The target is a peptidoglycan-binding domain-containing protein from Shewanella. Its site spans helices and loops, with a hydrophobic patch among charged side chains.

Target sequence: MAKLIITQSVGVGGVNTPNDVKAVQGALNNLLGLIPPTRKLVEDGRLGSRPEHSKTVAAIKIFQSKSVGMVRPDGKIDANGRSHRKFNEKLSAYLAASVVPISGSLKVILKKNLEKYEGRVPHMYLDTVGKVTVGVGHMMTGFQAAQKVPFVVSSTGVPATAKQIEDEFNVIQKRPFGKDFEANEFKVLTSLILTDSVMNNQVQEHITRAC

The starting design is a 73-residue helical minibinder: SKEEEREMRRLRKEAKELRKEAKKYGFAEDAQFKSLMRAIREIDNLEVLRALVKKARAIVKVEKKFAERAARR

The two are predicted to dock like this:
């Protein structure tokens, strides 16, 4: 998801295997903010009988012009070529920011979670003694422990990568802590959350262990 | 449009100032903040850019507040 993987060329004069075309369509849909006025593409793995007229190829050309810097976009992505490498550079930067919510949806998700489950913190924070914590008091002793927790990117709901989790854990871990630093104040420094179901499972685990 | 381009330039100039603040407070090299600054430089969509800069403002505000509280100890 965070990386475009193709085996053959895609586009005008490309090999255009269905899997590779679908991967390119998905990558373009993740980068719509960089290629206006492109609308979300159907991820069907098809360019049609005339690839040069497809919406997918039009989007490739816009990406090549605006992001790769090609004066004459050719509408073709070669595996490991210039355009392919630029795609992966942009995907990494764009998804790693994880702050590009479609307006409103991130805010709604976070608000509902907090209101529904008082005393439950869906994002990482430091407890009063400096332990990185999430959910219903779940302490994580290091970033590897955090990587076993099923975080999602709050703006998209997509499962977080191990690198995203490590980076956010390290940001939170380095912050000040104590009774003057409430859990909700760490929220703005985070982009990863637990879902309600994951936090419910934490509550059940605590109940089971206390018995 | 030319209005959108002017606003985008203004927002990117603001982000440069926010990065200077981040350097002053020691978090400019955090992976998440670096990625945010990169995205701000590269996004070619005004609504998205506004959201990114708003996040950067919020981060700097919280980090400054945290630094000030920590200093009072």
């Amino acid at each position: 998801m965070a990386k475009l993987i193709i085996t053959q060329s895609v586009g005008v004069g490309g090999v255009n295997t269905p899997n590779d075309v679908k991967a390119v369509q998905g990558a373009l849909n993740n980068l719509l903010g960089l290629i206006p006025p492109t609308r979300k593409l159907v991820e069907d793995g098809r360019l049609g009988s005339r690839p040069e007229h497809s919406k997918t190829v039009a989007a490739i050309k816009i990406f090549q012009s605006k992001s790769v810097g090609m004066v004459r976009p050719d509408g073709k992505i070669d595996a490991n070529g210039r355009s392919h490498r630029k795609f992966n550079e942009k995907l990494s930067a764009y998804l790693a920011a994880s702050v590009v919510p479609i307006s409103g949806s991130l805010k709604v998700i976070l608000k509902k979670n907090l209101e529904k489950y008082e005393g439950r913190v869906p994002h990482m924070y430091l407890d009063t003694v400096g332990k990185v914590t999430v959910g219903v008091g779940h302490m994580m002793t290091g970033f590897q422990a955090a990587q076993k927790v099923p975080f999602v990117v709050s703006s998209t709901g997509v499962p977080a990568t191990a690198k995203q989790i490590e980076d956010e854990f390290n940001v939170i871990q380095k912050r000040p802590f104590g009774k003057d630093f409430e859990a909700n104040e760490f929220k703005v420094l985070t982009s990863l959350i637990l879902t309600d179901s994951v936090m419910n499972n934490q509550v059940q685990e605590h109940i089971t262990r206390a018995c | 449009s030319k209005e959108e381009e002017r606003e985008m330039r203004r927002l990117r100039k603001e982000a440069k100032e926010l990065r200077k603040e981040a350097k002053k407070y020691g978090f400019a090299e955090d992976a998440q903040f670096k990625s945010l600054m990169r995205a701000i430089r590269e996004i070619d969509n005004l609504e998205v850019l506004r959201a990114l800069v708003k996040k950067a403002r919020a981060i700097v505000k919280v980090e400054k507040k945290f630094a000030e509280r920590a200093a009072r100890r």

All structures and effects on binding here are computed, not measured. Residues numbered up to 73 refer to the binder, and higher numbers to the target. Each mutant is compared with the parent sequence, the best design so far, which stays unchanged unless edits are carried forward.

The binder's Gln32, in helix 2, hydrogen-bonds to the target's Glu168 and touches Val171; Val62, in helix 3, rests on Val188 and Leu189. What would you expect asparagine in place of Gln32 and isoleucine in place of Val62 to do to binding, if anything?

Result: Predicted binding strengthens greatly, and both edits are carried forward. Asn32 keeps Val171 and trades Glu168 for a hydrogen bond to the Leu189 backbone, while Asp30 leaves Val171. Ile62 keeps both partners. The new bond, fuller hydrophobic packing or both may be responsible.

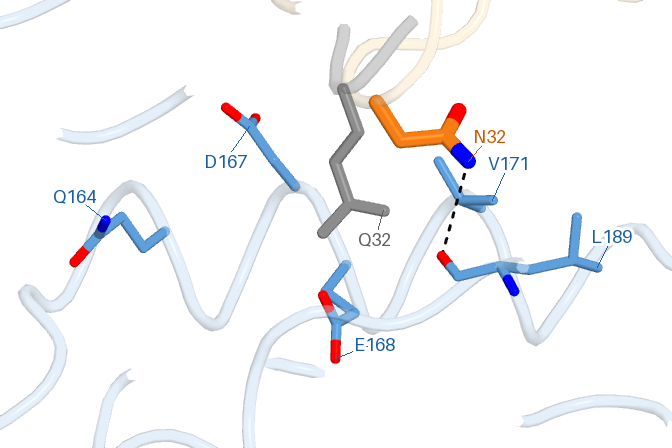
Asparagine (orange) replaces Gln32 (gray), with target residues including Glu168, Val171 and Leu189 in blue. Throughout, dashed lines are the polar contacts of just the one model drawn; the text follows the consensus of the predictions, so the two can differ.

In helix 3, Ala51 grazes the target's Val99, while Arg69 hydrogen-bonds to the Asp180 backbone, lies against Phe181 and forms a salt bridge with Glu185. Should valine in place of Ala51 and tyrosine in place of Arg69 go into affinity maturation?

Result: No; they seem to undermine modelled binding severely. No reliable complex emerges, perhaps because tyrosine lacks the charge to pair with Glu185.

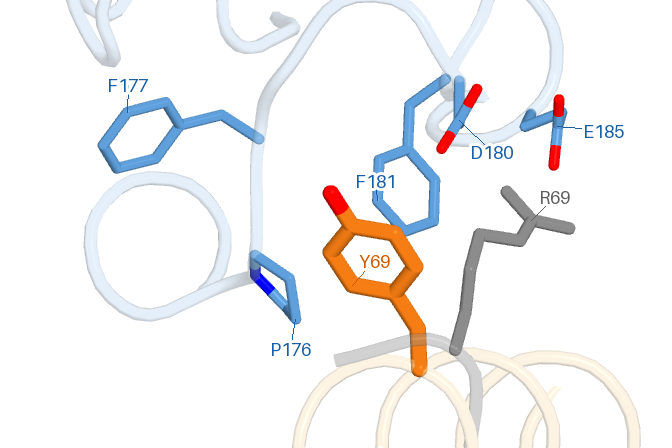
Tyrosine replaces Arg69 near the target's Asp180, Phe181 and Glu185.

Ala58, in helix 3, brushes the target's Val188, and Ile62 sits on Val188 and Leu189. Do glutamine in place of Ala58 and arginine in place of Ile62 weaken the interaction?

Result: Yes, the predicted interaction weakens sharply. The binder has no convincing placement; long polar side chains probably suit this hydrophobic patch poorly.

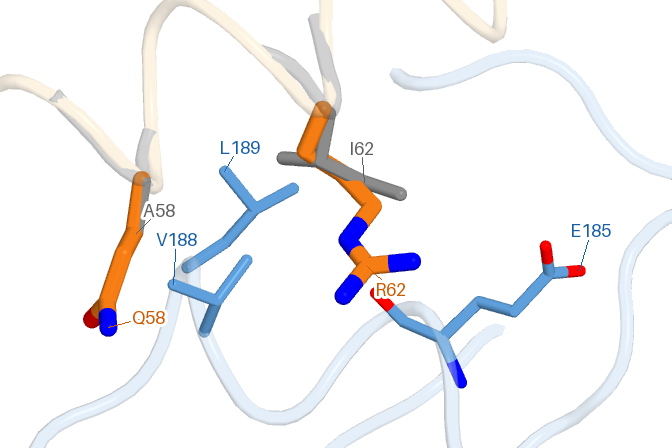
Arg62 and Gln58, laid onto the parent's pose, beside the target's Glu185, Val188 and Leu189.

Asn32 contacts the target's Val171 and Leu189 backbone, and Lys65, in helix 3, pairs with Glu185. Is tyrosine in place of Asn32, with methionine in place of Lys65, harmful or helpful?

Result: Very harmful, by prediction, leaving the binding mode uncertain. Tyrosine may be too bulky for asparagine's spot, and methionine cannot form a salt bridge.

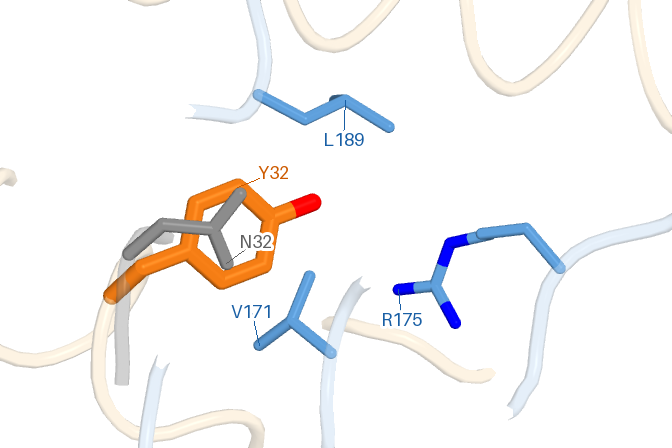
Tyrosine replaces Asn32 near the target's Val171, Arg175 and Leu189.

Glu42, in helix 2, skims the target's Glu89, Lys90 and Ala93, while Ile62 covers Val188 and Leu189. What might asparagine in place of Glu42 and methionine in place of Ile62 do to binding?

Result: They are expected to weaken it. Asn42 makes no lasting contact, and Met62 touches Glu185 and Val188 but loses Leu189. A compact, branched side chain may fit better here.

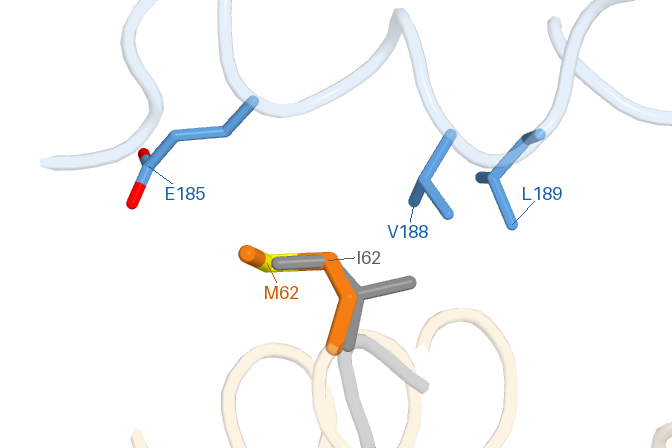
Methionine replaces Ile62 near the target's Glu185, Val188 and Leu189.

Arg38, in helix 2, hydrogen-bonds to the target's Ser92. Phe66, in helix 3, nestles among Arg175, Pro176, Phe181, Glu185 and Phe186. Should histidine in place of Arg38 and valine in place of Phe66 be kept?

Result: No; predicted binding is far worse, with no dependable pose. Valine is probably too small to fill the ring's space, though the Arg38 edit may contribute.

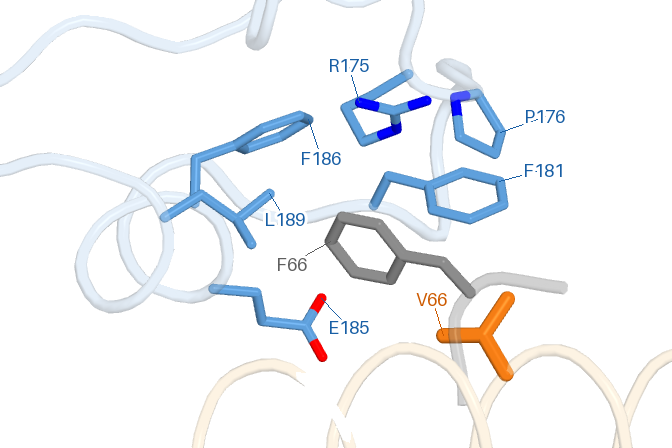
Valine replaces Phe66, laid onto the parent's pose, near the target's Pro176, Phe181 and Phe186.

Ala39, in helix 2, lightly meets the target's Ala93 and Ala97, and Phe66 occupies the pocket by Phe181 and Phe186. Do glutamate in place of Ala39 and leucine in place of Phe66 weaken the interaction?

Result: Yes, the modelled interaction weakens. The binder shifts, Glu39 finds no stable partner, and Leu66 retains only Pro176 and Phe181. Asp30 regains Val171, but Arg73 loses a salt bridge to Asp180. Leucine probably underfills the pocket.

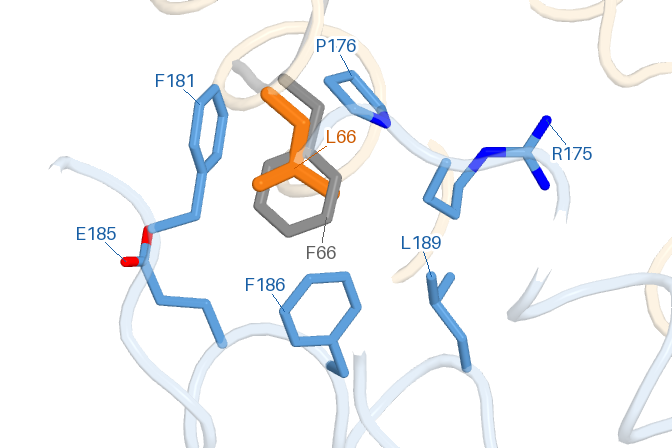
Leucine replaces Phe66 near the target's Pro176, Phe181 and Phe186.

Asp30, in a binder loop, forms salt bridges with the target's Lys174 and Arg175; Phe66 also touches Arg175 from its pocket. Is glutamate in place of Asp30, with tryptophan in place of Phe66, harmful or helpful?

Result: Neither, apparently; computed binding is about the same. Glu30 pairs with Arg175 alone. Trp66 adds Leu189, but Ile62 trades Leu189 for Glu185 and Ala70 leaves Pro176, so gains and losses may cancel.

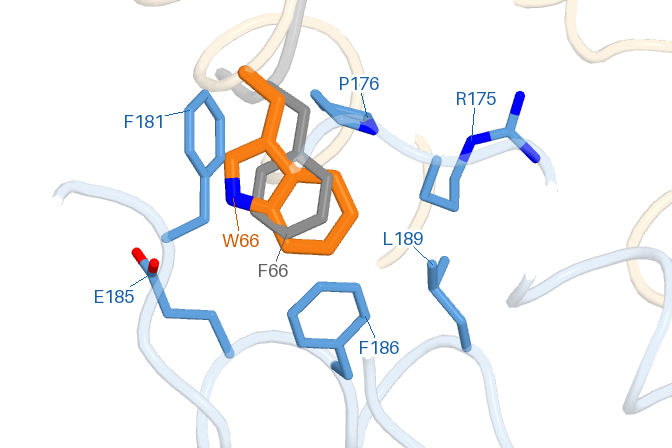
Tryptophan replaces Phe66 near the target's Phe181, Phe186 and Leu189.

Leu52, in helix 3, leans on the target's Val99, and Arg69 engages Asp180, Phe181 and Glu185. What would you expect from asparagine in place of Leu52 and tyrosine in place of Arg69?

Result: Much weaker predicted binding, with no trustworthy complex. Tyr69 again falls under suspicion, although losing the hydrophobic leucine could also matter.

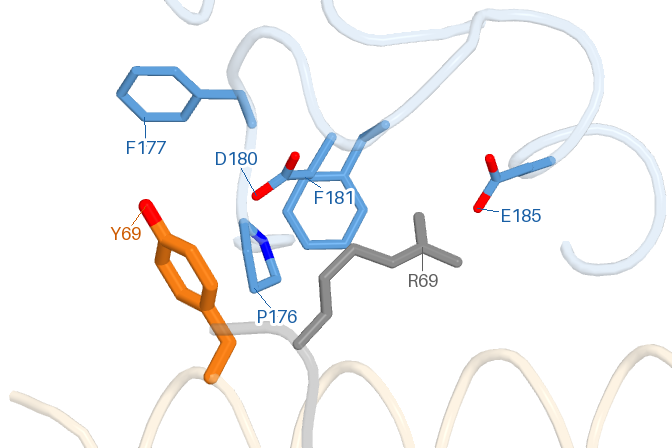
Tyrosine replaces Arg69 beside the target's Asp180, Phe181 and Glu185.

Glu63, in helix 3, pairs with the target's Arg175 and touches Leu189, while Arg69 pairs with Glu185. Should isoleucine in place of Glu63 and tyrosine in place of Arg69 go forward?

Result: No; they appear to undermine computed binding badly. The pose is unresolved, plausibly because both edits remove charges that complement the target.

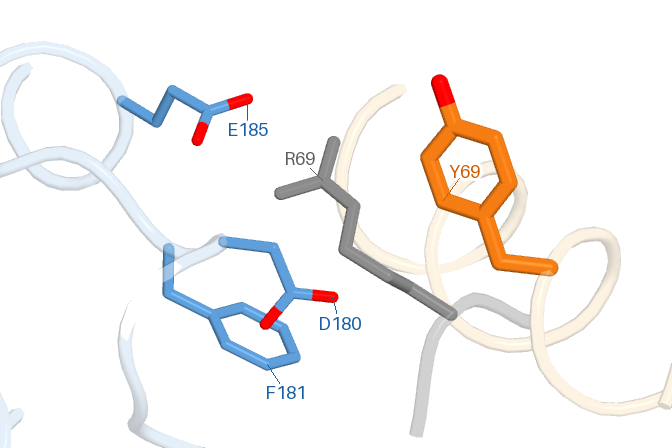
Tyrosine replaces Arg69, laid onto the parent's pose, near the target's Asp180, Phe181 and Glu185.

Glu42 only just reaches the target's Glu89, Lys90 and Ala93, as Ala58 does Val188. Do valine in place of Glu42 and phenylalanine in place of Ala58 weaken the interaction?

Result: Yes, greatly, in the prediction, and no clear pose remains. Such faint original contacts explain little, though a ring at position 58 might crowd Val188.

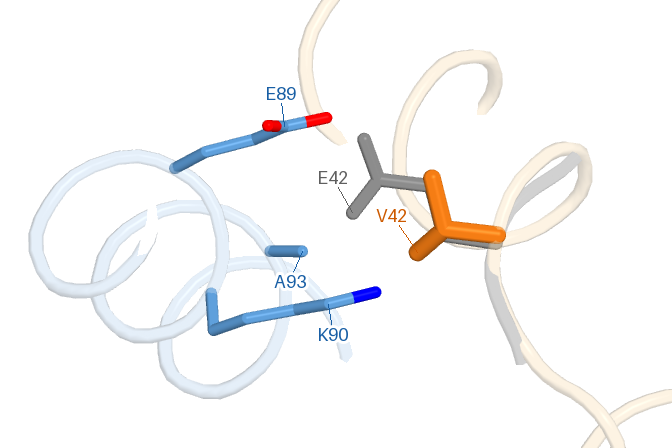
Valine replaces Glu42, laid onto the parent's pose, near the target's Glu89, Lys90 and Ala93.

In helix 3, Val48 has no regular target partner, while Lys55 touches Val99 and hydrogen-bonds to the Thr190 backbone. Is leucine in place of Val48, with valine in place of Lys55, harmful or helpful?

Result: Very harmful to modelled binding. The binder cannot be placed reliably, perhaps because valine lacks lysine's reach and hydrogen-bonding tip.

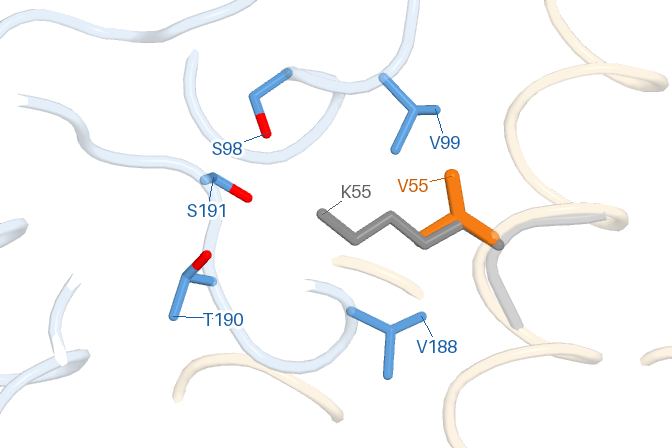
Valine replaces Lys55, laid onto the parent's pose, near the target's Val99, Thr190 and Ser191.

Ala51 brushes the target's Val99, and Lys65 forms a salt bridge with Glu185. What would valine in place of Ala51 and isoleucine in place of Lys65 do to binding, if anything?

Result: They are predicted to weaken it greatly. The binder shifts, Val51 and Lys55 meet Val100, Ile65 has no steady partner, and Arg69 loses its packing against Asp180. Either the lost charge or the added bulk could be the cause.

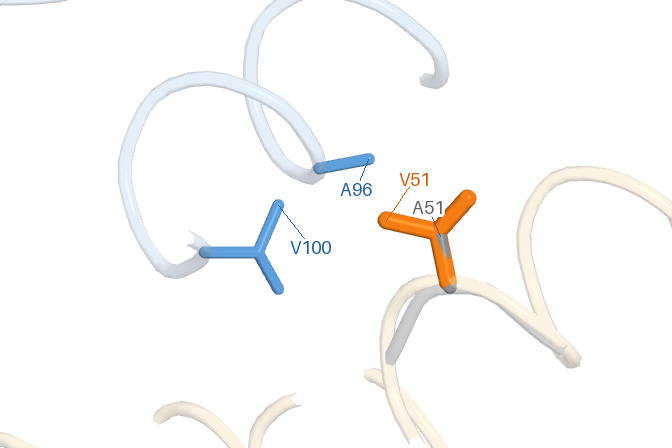
Valine replaces Ala51 near the target's Ala96 and Val100, with the old binder laid onto the new pose.

Ser35, in helix 2, grazes the target's Ala96, and Phe66 sits against Phe181 and its neighbours. Should glutamate in place of Ser35 and tryptophan in place of Phe66 be adopted?

Result: No; they seem to reduce predicted binding. Glu35 makes no stable contact. Trp66 reaches Leu189 while Ile62 and Glu63 lose it, suggesting that the larger ring displaces useful packing.

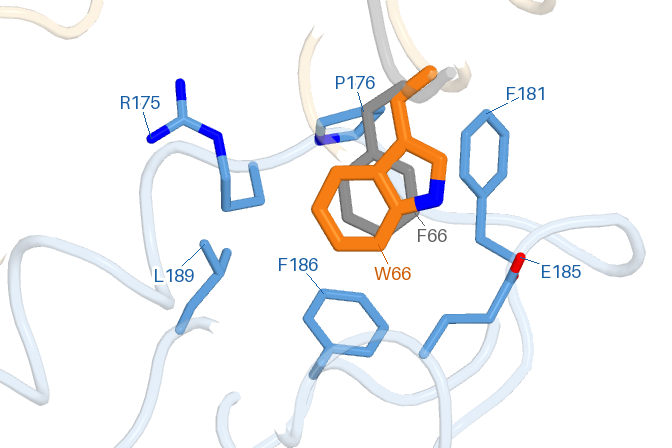
Tryptophan replaces Phe66 beside the target's Arg175, Phe181 and Leu189.

Glu42 lies at the edge of the target's Glu89, Lys90 and Ala93, and Arg69 holds Asp180, Phe181 and Glu185. Do arginine in place of Glu42 and glutamine in place of Arg69 weaken the interaction?

Result: Yes, the computed interaction weakens. Arg42 has no consistent partner. Gln69 keeps the Asp180 backbone bond and Phe181 but loses the salt bridge, a likely cost even though Ile62 gains contact with Glu185.

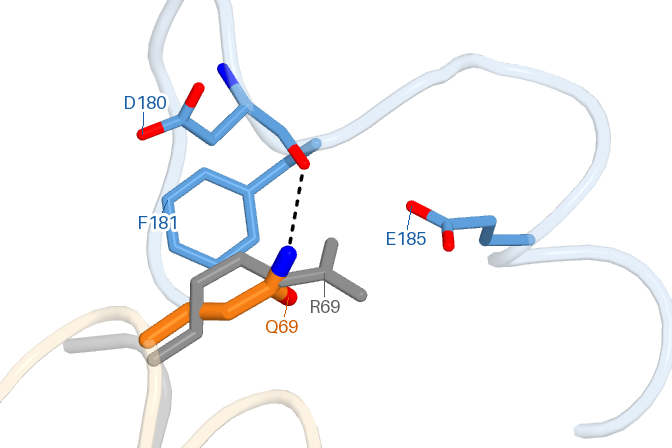
Glutamine replaces Arg69 near the target's Asp180, Phe181 and Glu185.

Ile43, in a binder loop, skims the target's Tyr94, and Arg50, in helix 3, makes no sustained target contact. Is threonine in place of Ile43, with lysine in place of Arg50, harmful or helpful?

Result: Helpful, by prediction, and both edits are carried forward. The pose shifts, but neither new residue steadily touches the target, so the contacts do not explain the gain.

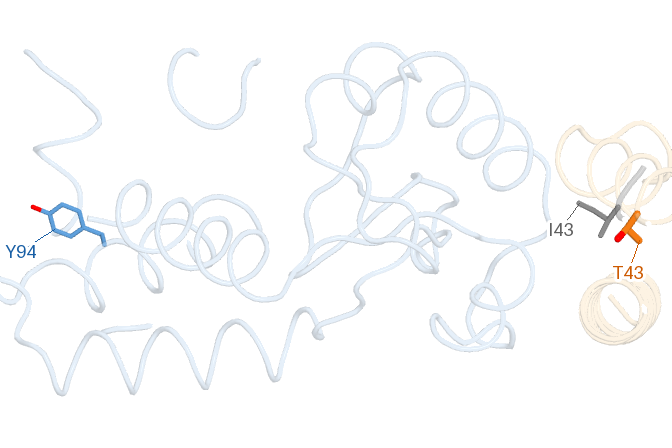
Threonine replaces Ile43 near the target's Tyr94.

Leu52 now lacks a stable target contact, and Ala58 still brushes Val188. What would you expect glutamine in place of Leu52 and glycine in place of Ala58 to do to binding?

Result: They strengthen it in the model, and both are carried forward. Contacts at these positions are unchanged, but Lys55 now rests on Val188. Removing alanine's methyl group may allow a closer approach, although neither edit is tested alone.

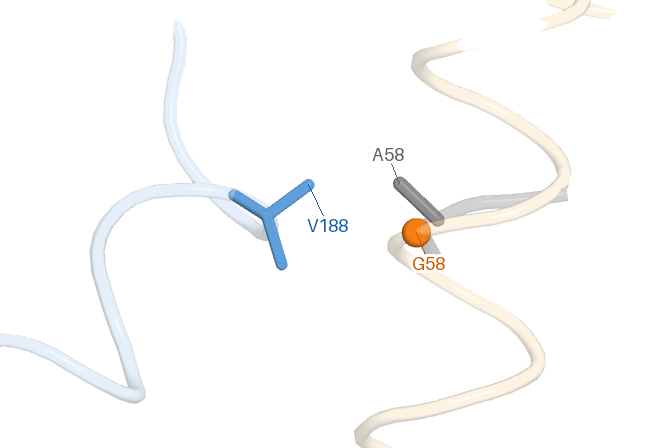
Glycine replaces Ala58 near the target's Val188.

Gln52 has no lasting target partner, and Phe66 touches Arg175, Pro176, Phe181, Glu185 and Phe186. Should leucine in place of Gln52 and tryptophan in place of Phe66 join the parent sequence?

Result: No; predicted binding falls steeply. Leu52 gains no steady contact. Trp66 adds Leu189 and Lys65 pairs with Glu185, but Ile62 and Glu63 lose Leu189, and Glu63 loses packing against Arg175. The larger ring may be disturbing its neighbours, and restoring leucine may also cost something.

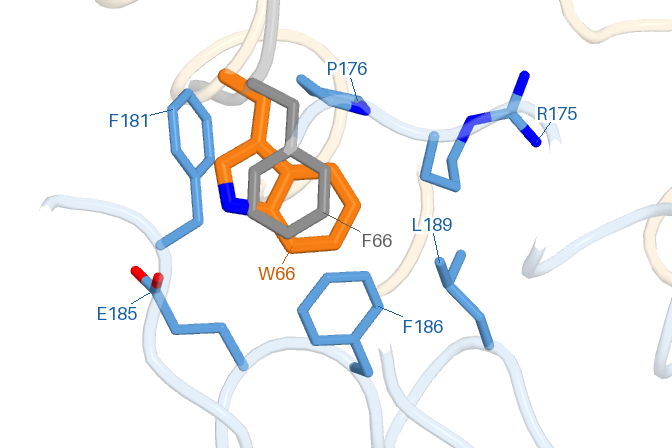
Tryptophan replaces Phe66 near the target's Arg175, Glu185 and Leu189.

The best design carries Asn32, Thr43, Lys50, Gln52, Gly58 and Ile62. It is predicted to bind far better than the starting design, through a confidently modelled interface.

Final sequence: SKEEEREMRRLRKEAKELRKEAKKYGFAEDANFKSLMRAIRETDNLEVLKAQVKKARGIVKIEKKFAERAARR

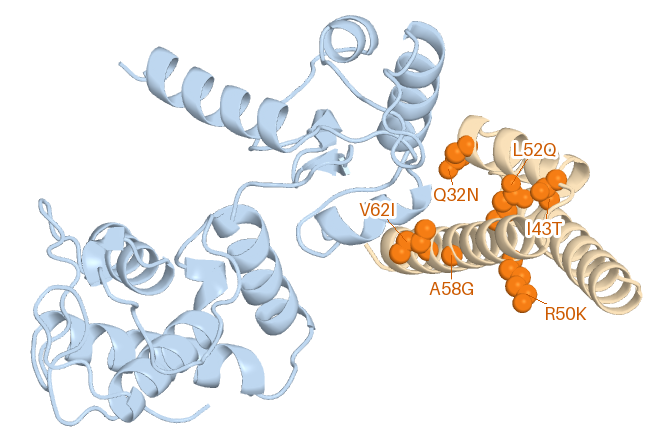
The final complex, with the target pale blue, the binder pale orange and side chains that differ from the start as orange spheres.

The predictions favor a binder whose third helix covers the target's hydrophobic patch: branched side chains, Ile59 and Ile62, on Val188 and Leu189, and Phe66 among Pro176, Phe181 and Phe186. Around this core they favor complementary charges, with Asp30 and Glu63 facing Arg175 and Arg69 facing Glu185. Hydrogen bonds to the target's backbone complete the interface: Asn32 to Leu189, Lys55 to Thr190, Arg69 to Asp180 and Arg73 to Phe177. Position 58 appears best kept small.

Because the edits come in pairs, individual preferences are inferences. The predictions argue against smaller aliphatic residues at 66, arginine or methionine at 62, bulk at 32 or 58, and removing the charge at 55, 63, 65 or 69. Tryptophan at 66 touches more of the target, yet its mutants range from unchanged to far worse, so the predictions favor phenylalanine, which fills the pocket and leaves its neighbours' contacts intact.